Nanobody mutations against a Nocardia ANTAR domain-containing protein

The target, an ANTAR domain-containing protein from Nocardia: MTVTSSPLRDILRRAHAINLAHILGNEDEVTALLVALHDRHGLDGVATAMRVIEVFDRVAAQADGMDPNDVTFAVVAS

The starting nanobody binder, numbered sequentially like the target rather than by an antibody scheme: QVQLVESGGGLVQPGRSLRLSCAASGYTDDFFAMAWYRQAPGKQRELVASIFDLGLTFYADSVKGRFTISRDNGKNTVYLQMNSLKPEDTAVYYCNVFSRDYWGQGTQVTVSS

Structure prediction before any mutation:
């Protein structure tokens, strides 16, 4: 039996990629990443990723110059 | 503060249609994504459909082919067209912008057998 990586960890990684593509204005990549996220993790995965992105955007707007990679999973869990 | 107002619910017979509307206000920018959730008595709130500002949509398996989510261009209004309604679609329907902090009162949909 092979233990795979946590579904939550993979969803969070995909959320980061989607958010970056969105910030850069790469609409084709955002679409492709959303489809891939839905294919892999279903509607619940999409919902989780979008909640992560919303929190991330709020934190970044308040903390001028904050590195998006410094947003921790604890923000998502709370 | 974001405010969400759902409308268009009602009591209908099985097989009939309803169109729900959600107006989002209290902000200046378009939302990246909007969604409909529903909650039946004694059950947890579940995601039904989502739409992104790119026109991409996703649906729960239980409503796929029957429900259509759409968004009004230039407005922060989202719609849920519900066709071929079944008693199991009975629930309070909520719209959301994928934020846990901003929920409206919802709109009741009752499908009477």
């Amino acid at each position: 039996m092979t233990v795979t990586s946590s579904p939550l960890r993979d969803i969070l990684r995909r959320a980061h990629a989607i958010n970056l593509a969105h910030i850069l204005g790469n609409e084709d990549e955002v679409t492709a990443l959303l489809v891939a996220l839905h294919d892999r993790h279903g509607l619940d995965g999409v919902a989780t990723a979008m909640r992560v992105i919303e929190v991330f955007d709020r934190v970044a707007a308040q903390a001028d110059g904050m590195d998006p990679n410094d947003v921790t999973f604890a923000v998502v869990a709370s | 503060q974001v405010q969400l107002v759902e409308s268009g619910g009602g009591l209908v017979q099985p097989g009939r249609s309803l169109r729900l509307s959600c107006a989002a206000s209290g902000y200046t920018d378009d939302f990246f994504a909007m969604a409909w959730y529903r909650q039946a008595p004694g059950k947890q709130r579940e995601l039904v459909a989502s739409i992104f500002d790119l026109g991409l949509t996703f649906y729960a398996d239980s409503v796929k082919g029957r429900f259509t989510i759409s968004r009004d261009n230039g407005k922060n209004t989202v719609y849920l067209q519900m066709n071929s309604l079944k008693p199991e679609d009975t629930a309070v329907y909520y719209c959301n912008v994928f934020s846990r902090d901003y929920w409206g009162q919802g709109t009741q949909v009752t499908v009477s057998s």

All structures here are computed, and every statement about binding is a prediction drawn from them rather than a measurement.

Q: The starting design is our first template. Its Phe32 rests on target His22, Val30 and Met50, Phe52 on target Leu34, Val46 and Met50, and Phe98 on target Ala47 and Met50, while Arg100 grazes target Ser78. What do p.Phe32Asn, p.Phe52Ile, p.Phe98Lys and p.Arg100Tyr do together?

A: The variant is predicted to bind more weakly, and no reliable pose emerges. Stripping aromatic rings from a largely nonpolar surface is a plausible cause, though no single mutation can be blamed.

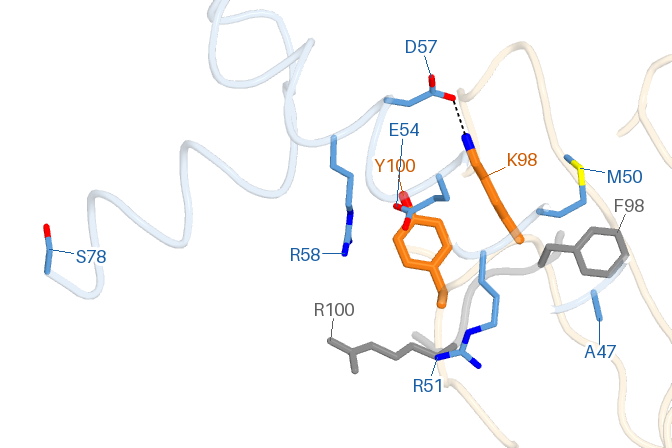
The mutations p.Phe98Lys and p.Arg100Tyr near target Ala47, Met50, Arg51 and Glu54, with old side chains gray, new ones orange and target residues blue. The close-ups each come from a single predicted structure, whose polar contacts are dashed; a bond that most other predictions lack is treated as absent in the text.

Q: The binder's Leu56, in CDR2, lies against target Leu34 and Val35. What happens with p.Leu56Phe?

A: Predicted binding is much weaker, with no dependable placement on the target. Both residues are hydrophobic, so the trouble may be shape: a rigid ring could fit this helix surface less well than leucine.

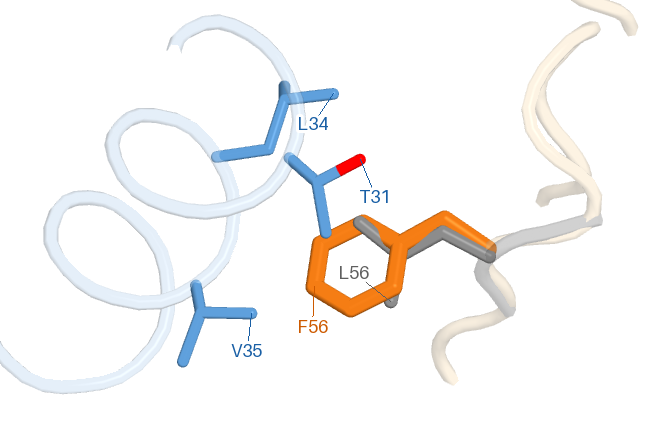
The mutation p.Leu56Phe with target Thr31, Leu34 and Val35.

Q: Tyr59 in the binder's CDR2 only brushes target Leu43. How does p.Tyr59Val fare?

A: It is predicted to bind about as tightly as the template, which stays. Valine makes the same faint contact, suggesting that the tyrosine ring contributes little.

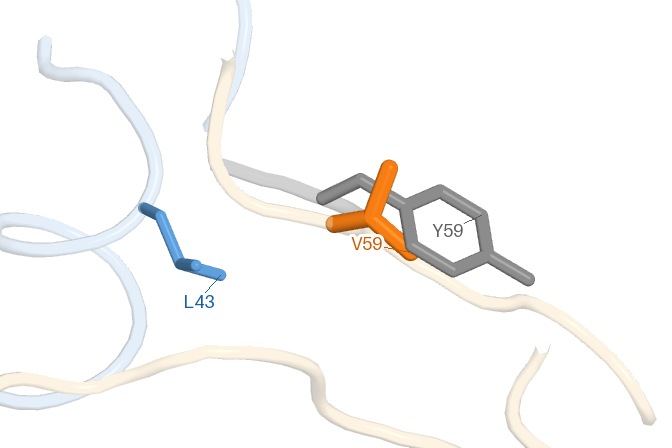
The mutation p.Tyr59Val beside target Leu43.

Q: The binder's Phe58 sits against target Leu34, Val35, His38 and Val46, and Phe32, Leu56 and Phe98 cover the neighboring surface from target Val30 to Met50. What follows from p.Phe32Tyr, p.Leu56His, p.Phe58Trp and p.Phe98Tyr?

A: This combination is predicted to bind far more weakly and has no trustworthy pose. Each mutation adds bulk or a polar group where the contacts are mostly nonpolar, which may be the problem.

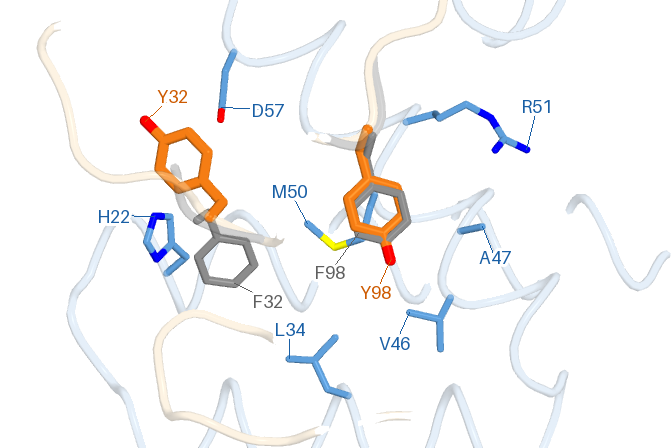
The mutations p.Phe32Tyr and p.Phe98Tyr with target His22, Leu34, Val46, Ala47 and Met50.

Q: Phe98, in the binder's CDR3, covers target Ala47 and Met50. What does p.Phe98Glu do by itself?

A: The variant is predicted to bind more weakly. The pose moves, Glu98 only skims target Met50 and Glu54, and binder Phe58 loses target Val35. A carboxylate probably makes a poor cover for a nonpolar patch, especially near another acid.

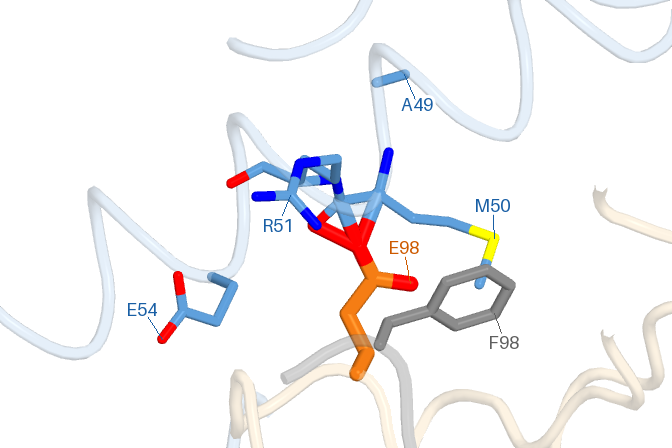
The mutation p.Phe98Glu with target Met50, Arg51 and Glu54.

Q: The binder's Phe58 meets target Leu34, Val35, His38 and Val46. What about p.Phe58Trp alone?

A: Much weaker binding is predicted, and the binder finds no settled position. The larger indole likely does not fit here. This mutation alone could account for the fourth trial, although its companions there are not thereby cleared.

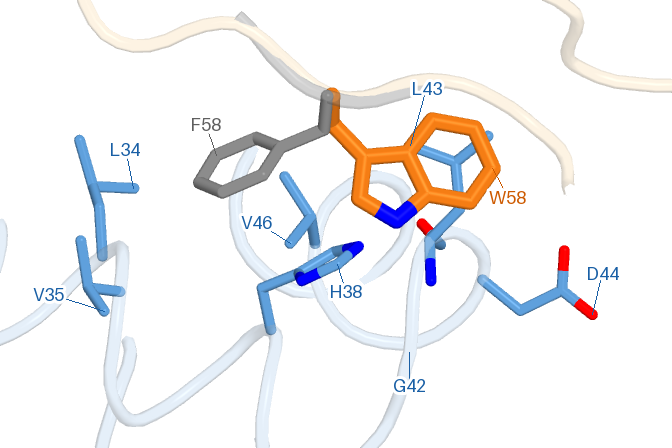
The mutation p.Phe58Trp among target Leu34, Val35, His38 and Val46.

Q: Asp29 and Asp30 in the binder's CDR1 have no steady partners, while Phe58 and Phe98 lie on the target helices around Val46 and Met50. What comes of p.Asp29Val, p.Asp30Gly, p.Phe58Leu and p.Phe98Met?

A: The variant is predicted to bind more tightly and becomes the template. In a shifted pose, Leu58 keeps target His38 and Val46, and Met98 reaches target Val46 as well as Ala47 and Met50. Val29 grazes target Ala74, and Gly30 has no lasting contact. Binder Phe31 now settles on target His22, Val30 and Met50, while Phe32 leaves target His22 and Leu54 leaves target Glu27. Slimmer side chains and a less acidic, more flexible CDR1 may allow this reseating, but the credit belongs to the set.

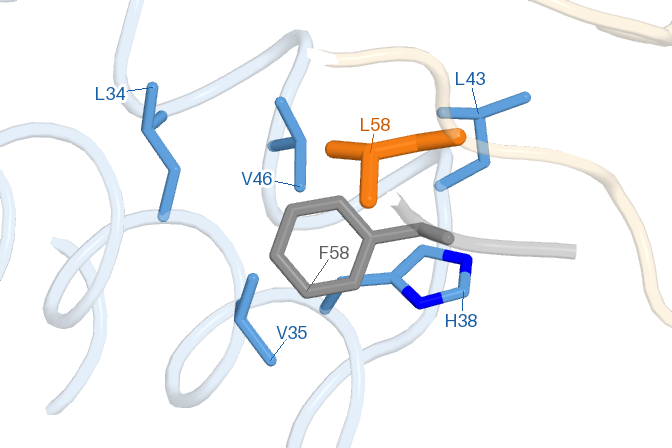
The mutation p.Phe58Leu with target Leu34, Val35, His38, Leu43 and Val46.

Q: In this template, CDR2 residue Leu54 rests on target Val30. What is the effect of p.Leu54Phe?

A: Tighter binding is predicted, and this variant is the template for the next trial. Phe54 spans target Glu27, Val30 and Leu34, although binder Leu56 gives up target Val35. The ring probably covers helix surface that leucine leaves open. The same substitution at position 56 has the opposite result, so local room seems to matter as much as hydrophobicity.

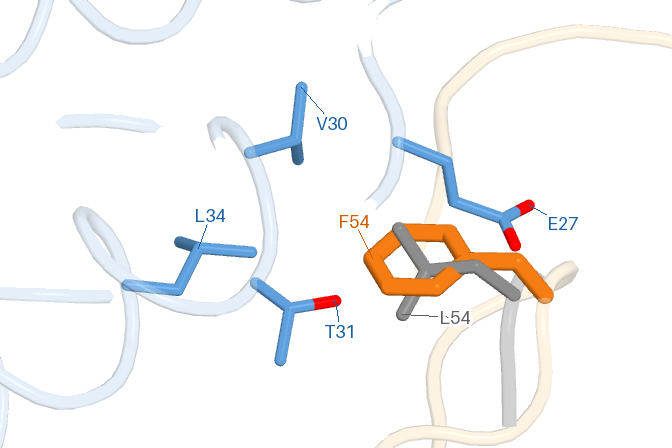
The mutation p.Leu54Phe with target Glu27, Val30, Thr31 and Leu34.

Q: The binder's Thr28 leans on target Thr72, Val29 now has no steady partner, Phe32 grazes target Met50, and Phe52 covers target Leu34, Val46 and Met50. How do p.Thr28Tyr, p.Val29Asn, p.Phe32Ser and p.Phe52Ile fare?

A: They give a variant predicted to bind far more weakly. Tyr28 holds no steady contact, Asn29 and Ser32 merely skim target Ala74, Val76 and Ala77 between them, and Ile52 retains only target Leu34. Binder Phe54 loses that leucine, while Leu56 regains target Val35. Thinner packing at the center is a likely contributor.

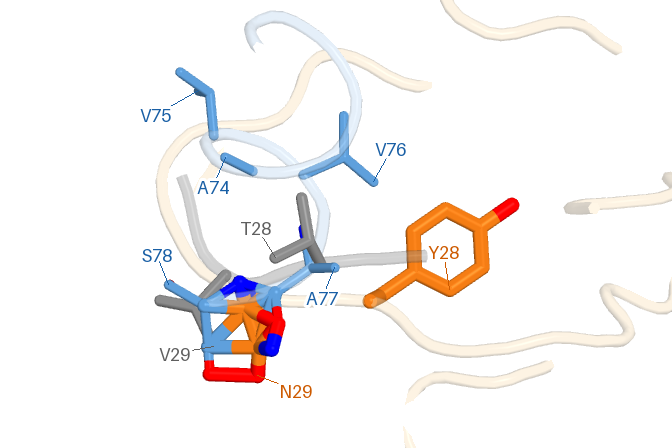
The mutations p.Thr28Tyr and p.Val29Asn near target Ala74, Val75, Val76 and Ala77.

Q: The binder's Gly26 brushes target Ala74 and Val75, Phe52 sits in the nonpolar center, and Tyr59 makes a backbone hydrogen bond with target His38. Ser99 hydrogen-bonds to the backbone of target Ala47, and both packs against and makes a backbone hydrogen bond with target Arg51. What do p.Gly26Arg, p.Phe52Ser, p.Tyr59Met and p.Ser99Ala bring?

A: The prediction is for much weaker binding, without a credible pose. Serine cannot replace the ring's packing at 52, and alanine lacks the hydroxyl at 99. Either loss could matter, and this trial does not separate them.

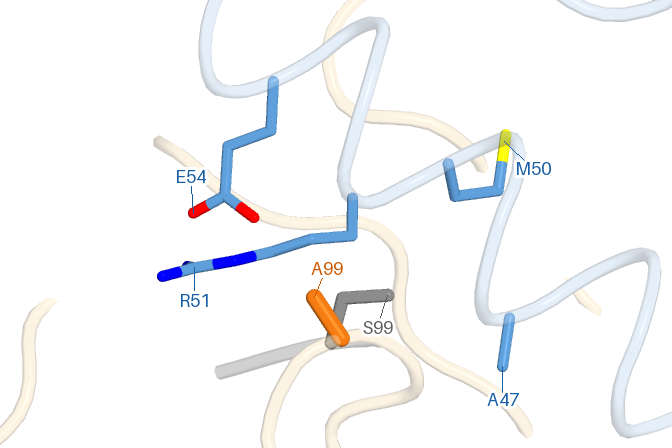
The mutation p.Ser99Ala with target Ala47, Met50, Arg51 and Glu54.

Q: The binder's Phe31 nestles among target Ile18, His22, Val30, Met50 and Ile53, and Ser50 lightly touches target Leu43. Phe52 still covers the center, and Ser99 bonds to target Ala47 and Arg51. What about p.Phe31Met, p.Ser50Gly, p.Phe52Ser and p.Ser99Arg?

A: This variant is predicted to bind much more weakly, and its placement is uncertain. Both rings flanking target Met50 are gone, and Arg99 would bring positive charge near target Arg51. These are plausible costs, none tested alone.

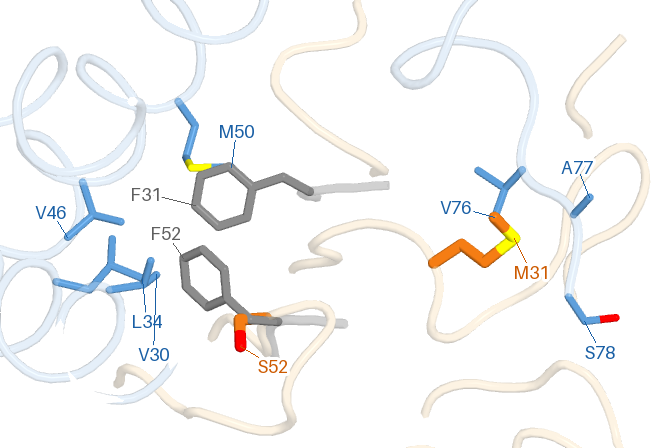
The mutations p.Phe31Met and p.Phe52Ser with target Val30, Leu34, Val46 and Met50.

Q: The binder's Gly26 and Thr28 lie along the target loop around Thr72 and Ala74, Tyr27 has no regular contact, and Leu58 meets target His38 and Val46. What results from p.Gly26Ala, p.Tyr27Ile, p.Thr28Val and p.Leu58Lys?

A: Binding is predicted to be far weaker, and no convincing complex forms. Lysine may put a charge into a snug, mostly nonpolar site, and the other mutations could reshape CDR1.

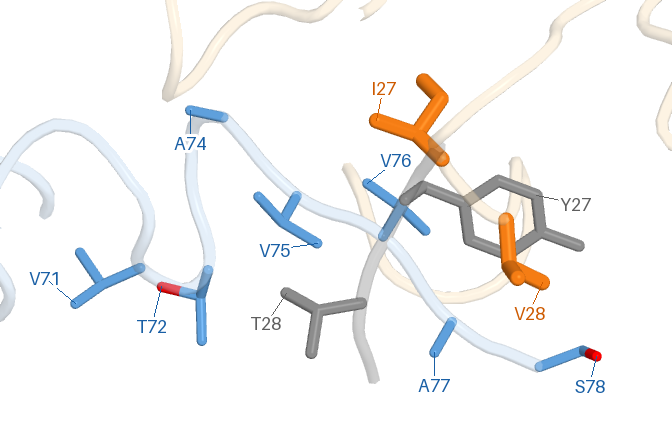
The mutations p.Thr28Val and p.Tyr27Ile near target Val71, Thr72, Ala74 and Val75.

Q: The binder's Gly26, Ser50 and Val97 just reach the target, at Ala74 and Val75, Leu43 and Phe73 respectively, and Tyr27 has no steady partner. What happens with p.Gly26Ala, p.Tyr27Val, p.Ser50Glu and p.Val97Asp?

A: The variant is predicted to bind far more weakly, with no reliable pose. Such light contacts explain little. New acids beside hydrophobic target residues, or a disturbance of the binder's own loops, are possible causes.

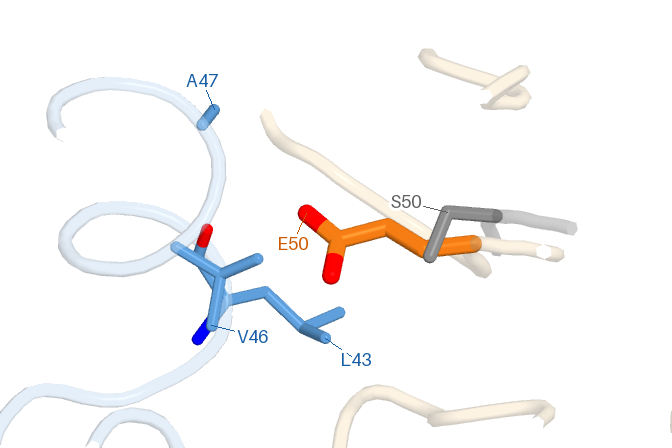
The mutation p.Ser50Glu with target Leu43, Val46 and Ala47.

Q: The binder's Leu58 packs against target His38 and Val46. How does its isomer do, in p.Leu58Ile?

A: Predicted binding is much weaker, and the pose is undetermined. Size and hydrophobicity are unchanged, so branching next to the backbone is the likely difficulty. Taken with the tryptophan result, this suggests a site that is particular about shape.

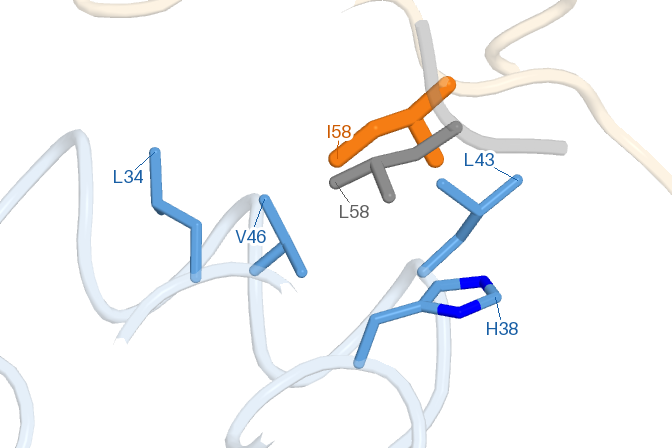
The mutation p.Leu58Ile with target Leu34, His38, Leu43 and Val46.

Q: The binder's Val29 and Asp53 lack steady contacts, Phe31 sits between target Ile18, His22, Val30, Met50 and Ile53, and Met98 covers target Val46, Ala47 and Met50. What do p.Val29Phe, p.Phe31Tyr, p.Asp53Asn and p.Met98Phe do?

A: Together they are predicted to make the nanobody bind more weakly. The pose shifts, Tyr31 only brushes target Ala74, and Phe29 and Asn53 find no partners. Phe98 keeps target Ala47 and Met50, but neither it nor Phe52 holds target Val46. Binder Ser99 loses its packing on target Arg51, and Asp101 its salt bridge to that residue, while Phe54 and Leu56 gain target Thr31 and Val35 respectively. The hydroxyl at 31 may be unwelcome in a nonpolar pocket, though it is not tested alone.

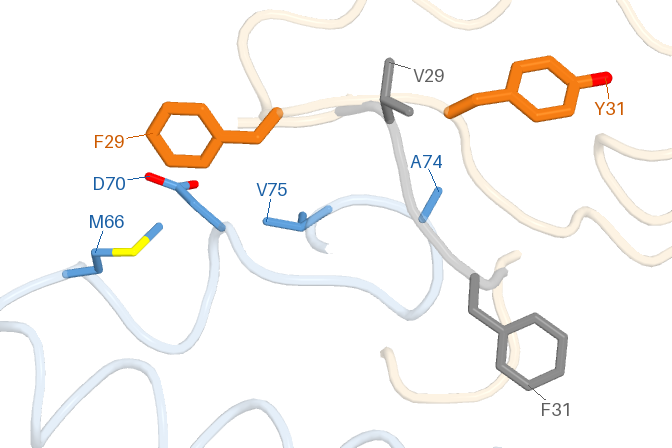
The mutations p.Phe31Tyr and p.Val29Phe near target Met66, Asp70, Ala74 and Val75.

Q: Val97 in the binder's CDR3 makes only glancing contact with target Phe73. What follows from p.Val97Thr?

A: The variant is predicted to bind much more weakly. Thr97 has no steady contact and the pose moves: binder Phe31 leaves target Ile18, Val30 and Met50, while Phe54 picks up target Thr31. The lost touch seems too small to explain this, so valine may help support the loops that position Phe31.

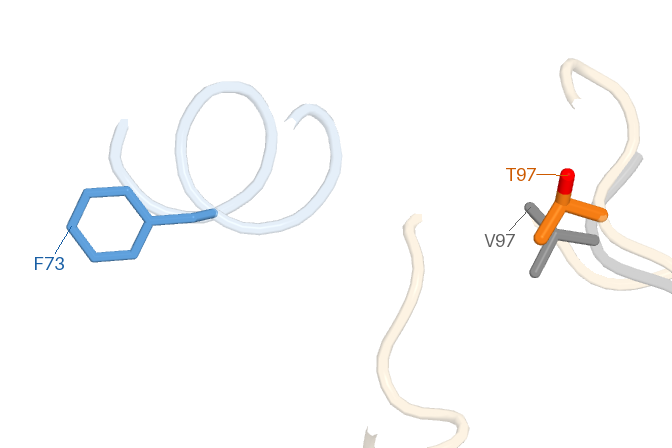
The mutation p.Val97Thr beside target Phe73.

The best design comes from the eighth trial and carries p.Asp29Val, p.Asp30Gly, p.Leu54Phe, p.Phe58Leu and p.Phe98Met. It is predicted to bind much more tightly than the starting nanobody, with moderate confidence in the modelled interface.

Its sequence: QVQLVESGGGLVQPGRSLRLSCAASGYTVGFFAMAWYRQAPGKQRELVASIFDFGLTLYADSVKGRFTISRDNGKNTVYLQMNSLKPEDTAVYYCNVMSRDYWGQGTQVTVSS

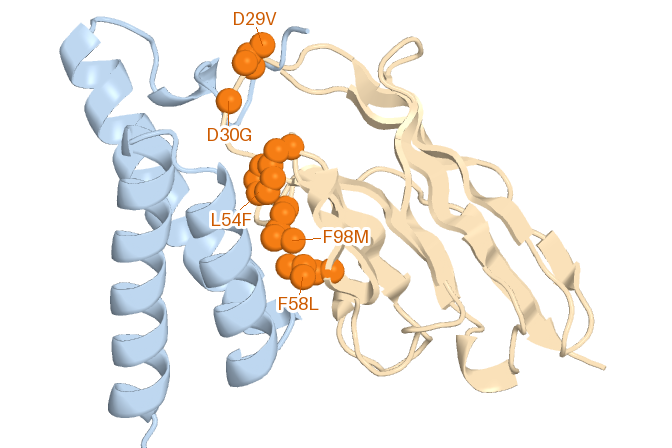
The final complex, with the target pale blue, the binder pale orange and side chains that differ from the start as orange spheres.

The predictions favor a closely fitted hydrophobic cover for the target's helices. On the binder, that means phenylalanine at 31 for the pocket around target Ile18, Val30 and Met50, at 52 over target Leu34, Val46 and Met50, and at 54 along target Glu27, Val30 and Leu34. It means leucine at 56 and 58, and methionine at 98 across target Val46, Ala47 and Met50. Among these, only positions 54, 56, 58 and 98 are tested by single mutations.

Polar contacts border the modelled patch. Binder Ser99 hydrogen-bonds with target Ala47 and Arg51, Asp101 forms a salt bridge with target Arg51, and Arg100 pairs with target Glu54 while resting on Phe73. The side chain at binder position 59 appears tolerant, at least in the starting design.

The predictions argue against phenylalanine at binder position 56, tryptophan or isoleucine at 58, an acid at 98, and even a mildly polar replacement for Val97.